Client: The target is a tetratricopeptide repeat-containing protein from Enterobacterales, possibly just one domain of it.

Target sequence: MKKKIDTLREYAMNEDWHTAIKLAASFPRLGNEKIAITRAKEALVRPDFQIQLGRNPDLLLAEGIKALRNKYSF

Starting nanobody, numbered sequentially along the chain: QVQLQESGGGLVQPGGSLRLSCIASGRTSSISFMGWFRQVPGKERTFVSGIRFSENGLYYVNSVKGRFTISRDRAKNTVYLQMNSLKPEDTAVYYCAALDGRTADNYWGQGTQVTVSS

Predicted structure:
């Protein structure tokens, strides 16, 4: 877990948010940010499916990035 | 830092048409997406149509394809939603949304009511 957190921080510092979201979505305890991070990951891997559900992938990604920043103080 | 103002809502009979407009003002230079969501009381907002600015990608939910057309006037920072062949199930409050691609902040208008009723 500490190794993965350090890796996550490096992706966030480099503004590689796509990779950061995919990594964070694999974490076992995401707390209050779980829904936003999970939806952001799904928006990256299945954007057309999210549109069919009435969601927008760009907004979902933005919400996931803000959730990462909030949860880990980036 | 971005303000969105919708207009063009109203009451229309089934089969009718409306044209919604959304004007963005303020710090608009890094907006990467603008589009429309709609909300029926007691339900969450759902995506209707939008434009991703980088590739000028046009997106529609399946229930409005062929009836709604999204477009933009880059010079006016304005996005339009032409809604044709309106049905009672299109009745909702329509919200304009914009995404700042640099900050990941999203912005919403106050909403405009669209009512389709005979």
């Amino acid at each position: 877990m500490k190794k993965k957190i350090d890796t996550l921080r490096e992706y966030a510092m480099n503004e590689d948010w796509h990779t950061a979201i995919k990594l964070a979505a694999s974490f076992p305890r995401l707390g209050n940010e779980k829904i936003a991070i999970t939806r952001a990951k799904e928006a990256l891997v299945r954007p057309d499916f999210q549109i069919q559900l009435g969601r927008n992938p760009d907004l979902l990604l933005a919400e996931g990035i803000k959730a990462l920043r909030n949860k880990y103080s980036f | 830092q971005v303000q969105l103002q919708e207009s063009g809502g109203g009451l229309v009979q089934p089969g009718g048409s409306l044209r919604l407009s959304c004007i963005a003002s303020g710090r608009t230079s890094s907006i990467s997406f603008m589009g429309w969501f709609r909300q029926v009381p007691g339900k969450e907002r759902t995506f209707v149509s939008g434009i991703r600015f980088s590739e000028n990608g046009l997106y529609y939910v399946n229930s409005v394809k062929g009836r709604f057309t999204i477009s933009r006037d880059r010079a006016k920072n304005t996005v339009y939603l032409q809604m044709n062949s309106l049905k009672p199930e299109d009745t909702a409050v329509y919200y304009c949304a914009a995404l700042d691609g640099r900050t990941a902040d999203n912005y919403w208008g106050q909403g405009t009511q669209v009512t389709v009723s005979s």

Where does it sit?

Consultant: On the target's stretch from I51 to K66, where a loop links helical segments. Nothing here is measured in a lab: structures and outcomes alike are computed.

Client: The first candidate is R52K, in the binder's CDR2. What does it do?

Consultant: R52 forms a salt bridge with target D58. With lysine, predicted binding is essentially unchanged. K52 keeps the bridge and rests against D58, so either positive side chain seems to serve. The starting design remains the current lead.

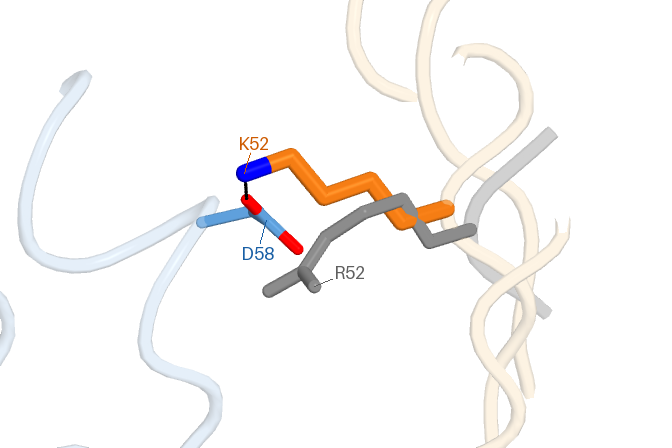
R52K beside target D58, with the old side chain gray, the new one orange and target residues blue. Here and below, any dashes link polar atoms that lie close in one sampled model; only those that persist from model to model count as bonds in the text.

Client: What about F33I/L99N?

Consultant: F33, in CDR1, lies against target N56 and L59, while L99, in CDR3, meets D58, L59 and A62. The pair comes out behind in the prediction, with no reliable placement. Both swaps could strip hydrophobic cover from L59, but their effects can't be separated.

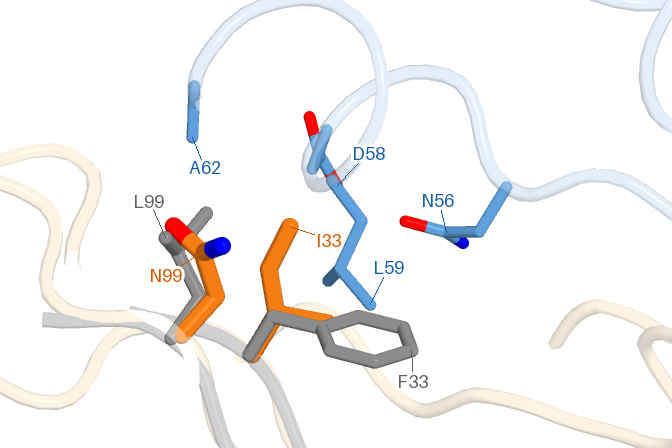
F33I/L99N laid onto the earlier pose, with target N56, D58, L59 and A62.

Client: And N106M, in CDR3?

Consultant: N106 only grazes target L59 and E63. Predicted binding is reduced, and the binder's position becomes uncertain. Methionine may be too long for this spot.

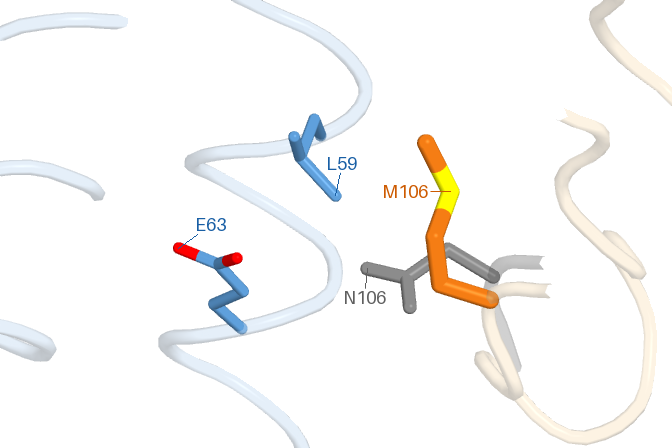
N106M near target L59 and E63.

Client: What happens with N106T?

Consultant: It replaces the same asparagine at the edge of target L59 and E63, and predicted binding is improved. T106 settles against L59, plausibly because its short, branched side chain offers a methyl group to the leucine. This becomes the current lead.

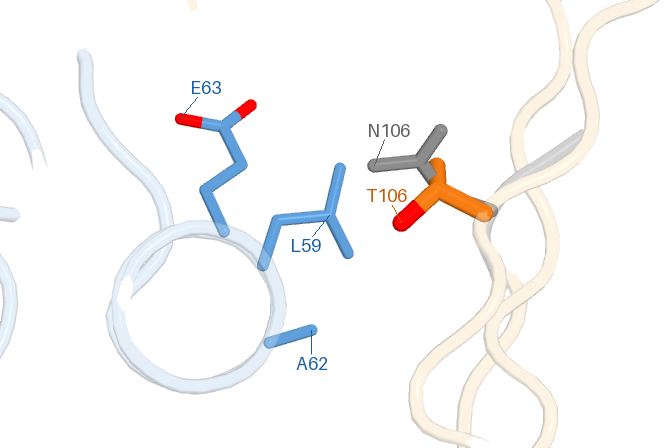
N106T with target L59, A62 and E63.

Client: How does D105E/T106M fare?

Consultant: In CDR3, D105 makes a salt bridge with target K66, and T106 touches L59. This candidate falls far behind in the prediction, with no trustworthy arrangement. Methionine was already unfavorable at 106, so I can't tell whether the longer acid adds to the loss.

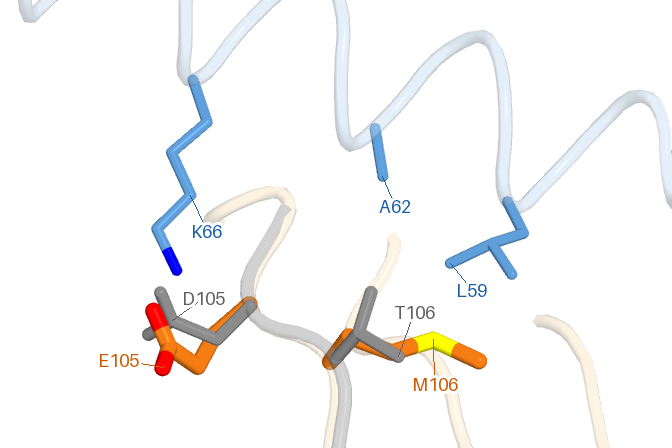
D105E/T106M with target L59, A62 and K66.

Client: What does R52G do?

Consultant: It removes the side chain that pairs with target D58. Predicted binding drops sharply, and no dependable pose emerges. Since lysine was tolerated, losing the positive charge is a likely cause, though glycine may also loosen the loop.

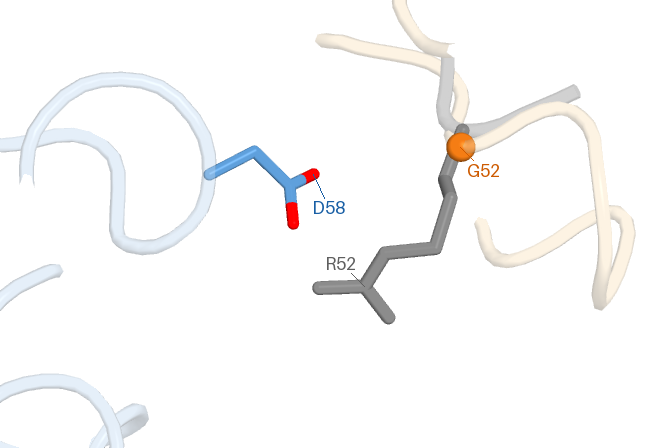
R52G beside target D58.

Client: And A104L, in CDR3?

Consultant: A104 touches only target A62. The swap comes out far ahead in the prediction. L104 reaches A62, I65 and K66, probably covering nonpolar helix surface that alanine left exposed. Elsewhere, binder T46 gains contact with target G54, while binder T103 loses a backbone hydrogen bond to target R69. The current lead now carries A104L/N106T.

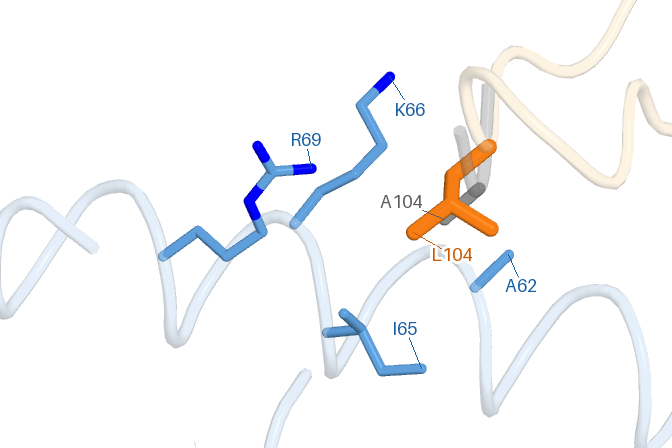
A104L with target A62, I65, K66 and R69.

Client: What about G57I, in CDR2?

Consultant: G57 has no lasting contact with the target. Predicted binding stays about level. Isoleucine finds no steady partner either, which probably explains it, and the current lead stands.

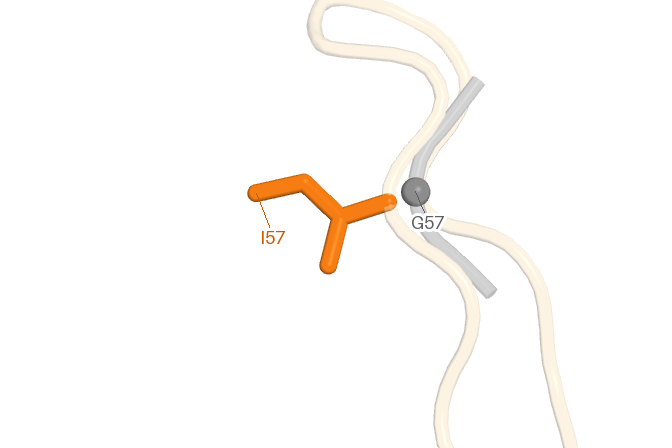
G57I, with no target residue close enough to be drawn.

Client: How about L104N?

Consultant: L104 lies across target A62, I65 and K66. Predicted binding is greatly reduced, leaving the pose in doubt. Asparagine is near leucine in size but polar, which suggests this patch needs a hydrophobic partner.

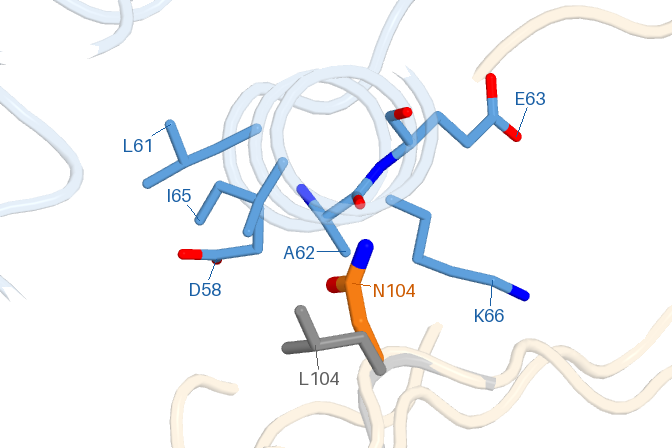
L104N laid onto the earlier pose, with target residues including A62, I65 and K66.

Client: And F33T/Y59L?

Consultant: In the current lead, F33 contacts target N56, D58 and L59, and Y59, in CDR2, leans on target I51. Together the swaps land far behind in the prediction, without a credible placement. Each removes an aromatic ring and may leave a gap, but neither can be singled out.

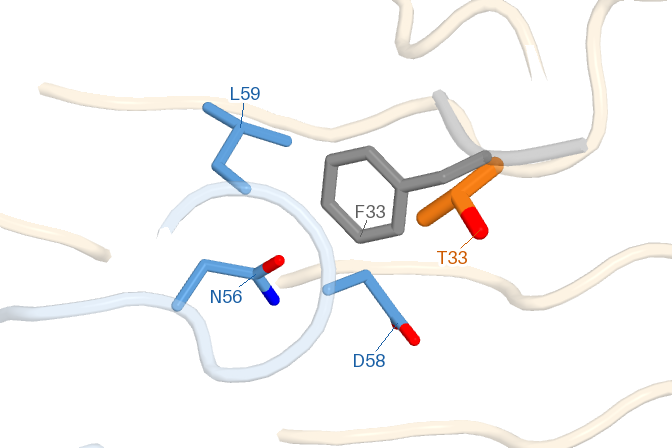
F33T laid onto the earlier pose, with target N56, D58 and L59.

Client: What does L104I change?

Consultant: It puts an isomer in place of the leucine on target A62, I65 and K66. Predicted binding is reduced. I104 keeps I65 and K66 but misses A62, and binder L99 loses touch with target L59. Branching nearer the backbone apparently fits less well, so shape seems to matter alongside hydrophobicity.

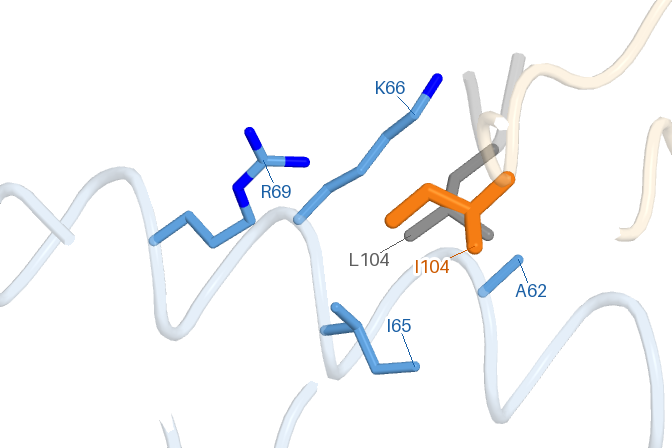
L104I with target A62, I65, K66 and R69.

Client: What about F33V?

Consultant: The F33 ring spans target N56, D58 and L59. Valine comes out far behind in the prediction. It reaches only D58, the pose shifts, and binder T46 and W108 lose their contacts with target G54 and L59, respectively. The large ring probably helps seat the whole binder.

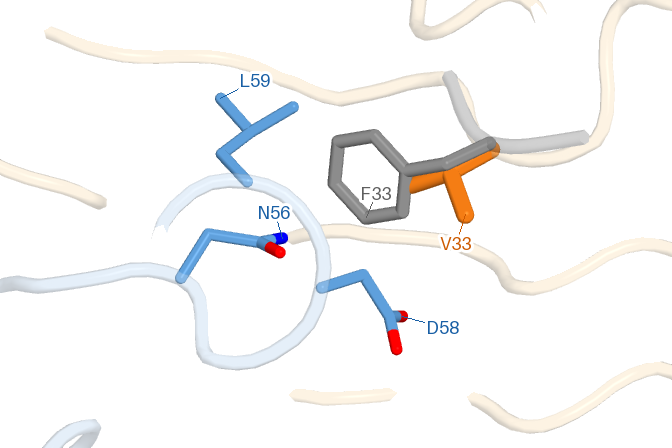
F33V with target N56, D58 and L59.

Client: How does G57I/Y59M do?

Consultant: G57 has no steady partner, and Y59 rests on target I51. The prediction puts this candidate ahead. M59 still contacts I51, and I57 still makes no lasting contact. G57I alone was neutral, which points to Y59M, though the two might cooperate. Flexible methionine may fit I51 better, but the contacts don't explain the gain. Both swaps join the current lead.

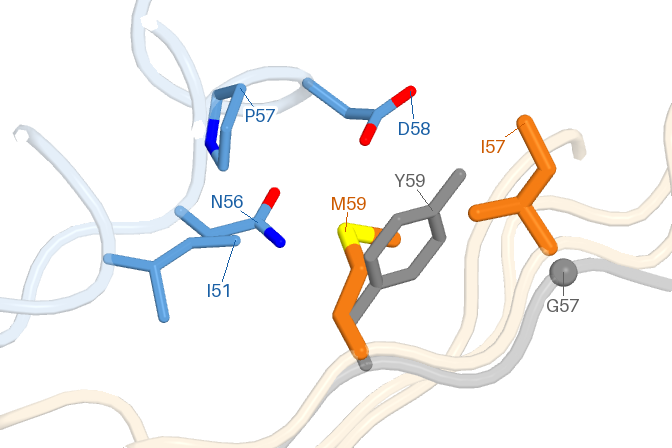
G57I/Y59M with target I51, N56, P57 and D58.

Client: And F33V on this background?

Consultant: F33 still covers target N56, D58 and L59. Once more, predicted binding is greatly reduced, this time with no settled pose. Valine again seems too small to stand in for the ring.

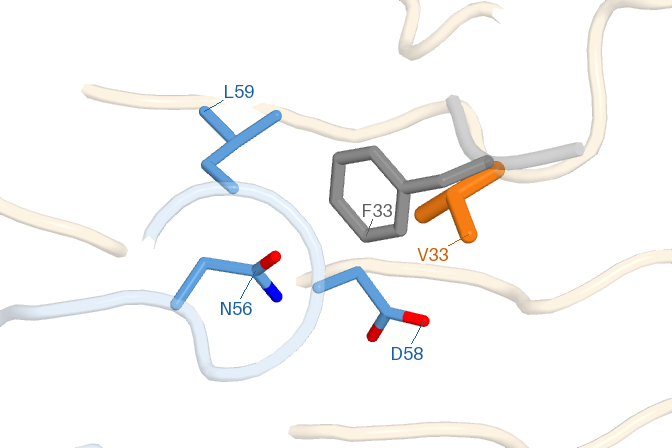
F33V laid onto the earlier pose, with target N56, D58 and L59.

Client: What happens with R52W/L104M?

Consultant: R52 presses against target D58 and forms the salt bridge, while L104 covers A62, I65 and K66. The candidate trails far behind in the prediction and cannot be placed reliably. Losing the charge could be enough, so methionine at 104 can't be judged separately.

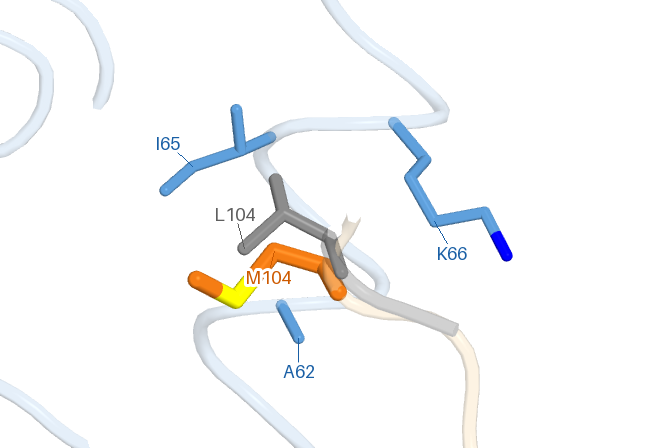
L104M laid onto the earlier pose, with target A62, I65 and K66.

Client: And R52T?

Consultant: It replaces the arginine paired with target D58 by a short, neutral residue. Predicted binding falls steeply. The binder adopts a different pose, with T52 touching D58 and L61 but making no salt bridge. That charge pair likely helps fix the orientation.

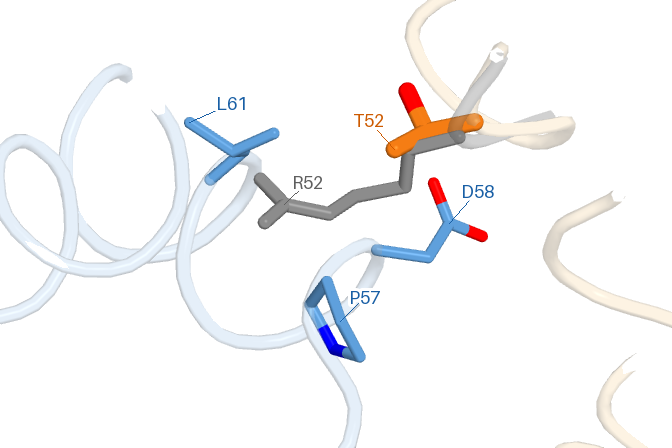
R52T with target P57, D58 and L61, the old binder laid onto the new pose.

Client: What about R52V/L104I?

Consultant: These replace the partner of target D58 and the leucine over A62, I65 and K66. Predicted binding is much reduced, and the arrangement is uncertain. L104I was unfavorable alone, and valine cannot form the salt bridge, so both may contribute.

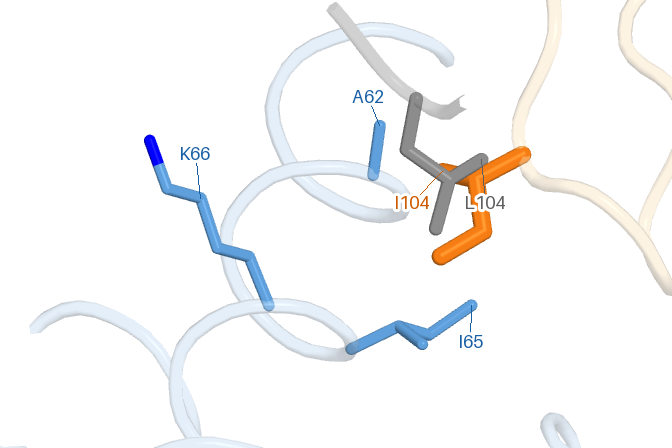
L104I with target A62, I65 and K66.

Client: Which design is best overall?

Consultant: The one carrying G57I/Y59M/A104L/N106T. It comes out far ahead of the start in the prediction, with a confidently modelled interface.

Final sequence: QVQLQESGGGLVQPGGSLRLSCIASGRTSSISFMGWFRQVPGKERTFVSGIRFSENILMYVNSVKGRFTISRDRAKNTVYLQMNSLKPEDTAVYYCAALDGRTLDTYWGQGTQVTVSS

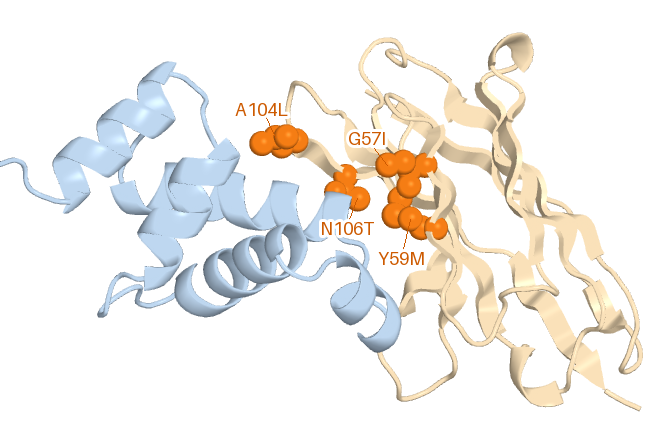
The whole final complex, target pale blue and binder pale orange, with side chains that differ from the start as orange spheres.

Client: So what does this target want from a binder?

Consultant: The predictions favor a positive side chain at binder position 52, arginine or lysine, facing target D58. They favor phenylalanine at 33, over target N56, D58 and L59, and leucine at 104, over A62, I65 and K66. Compact threonine suits 106, beside target L59. Methionine at 59 appears to suit target I51, though it was seen only alongside I57.

Binder F37, L99 and W108 also surround target L59, and D105 pairs with K66. Binder F47 lies along target I51, G54, R55 and N56, with a backbone-to-backbone hydrogen bond to G54. None of these was swapped alone, so their importance is inferred from the modelled contacts.

The predictions argue against uncharged residues at 52, smaller side chains at 33, asparagine or isoleucine at 104, and methionine at 106.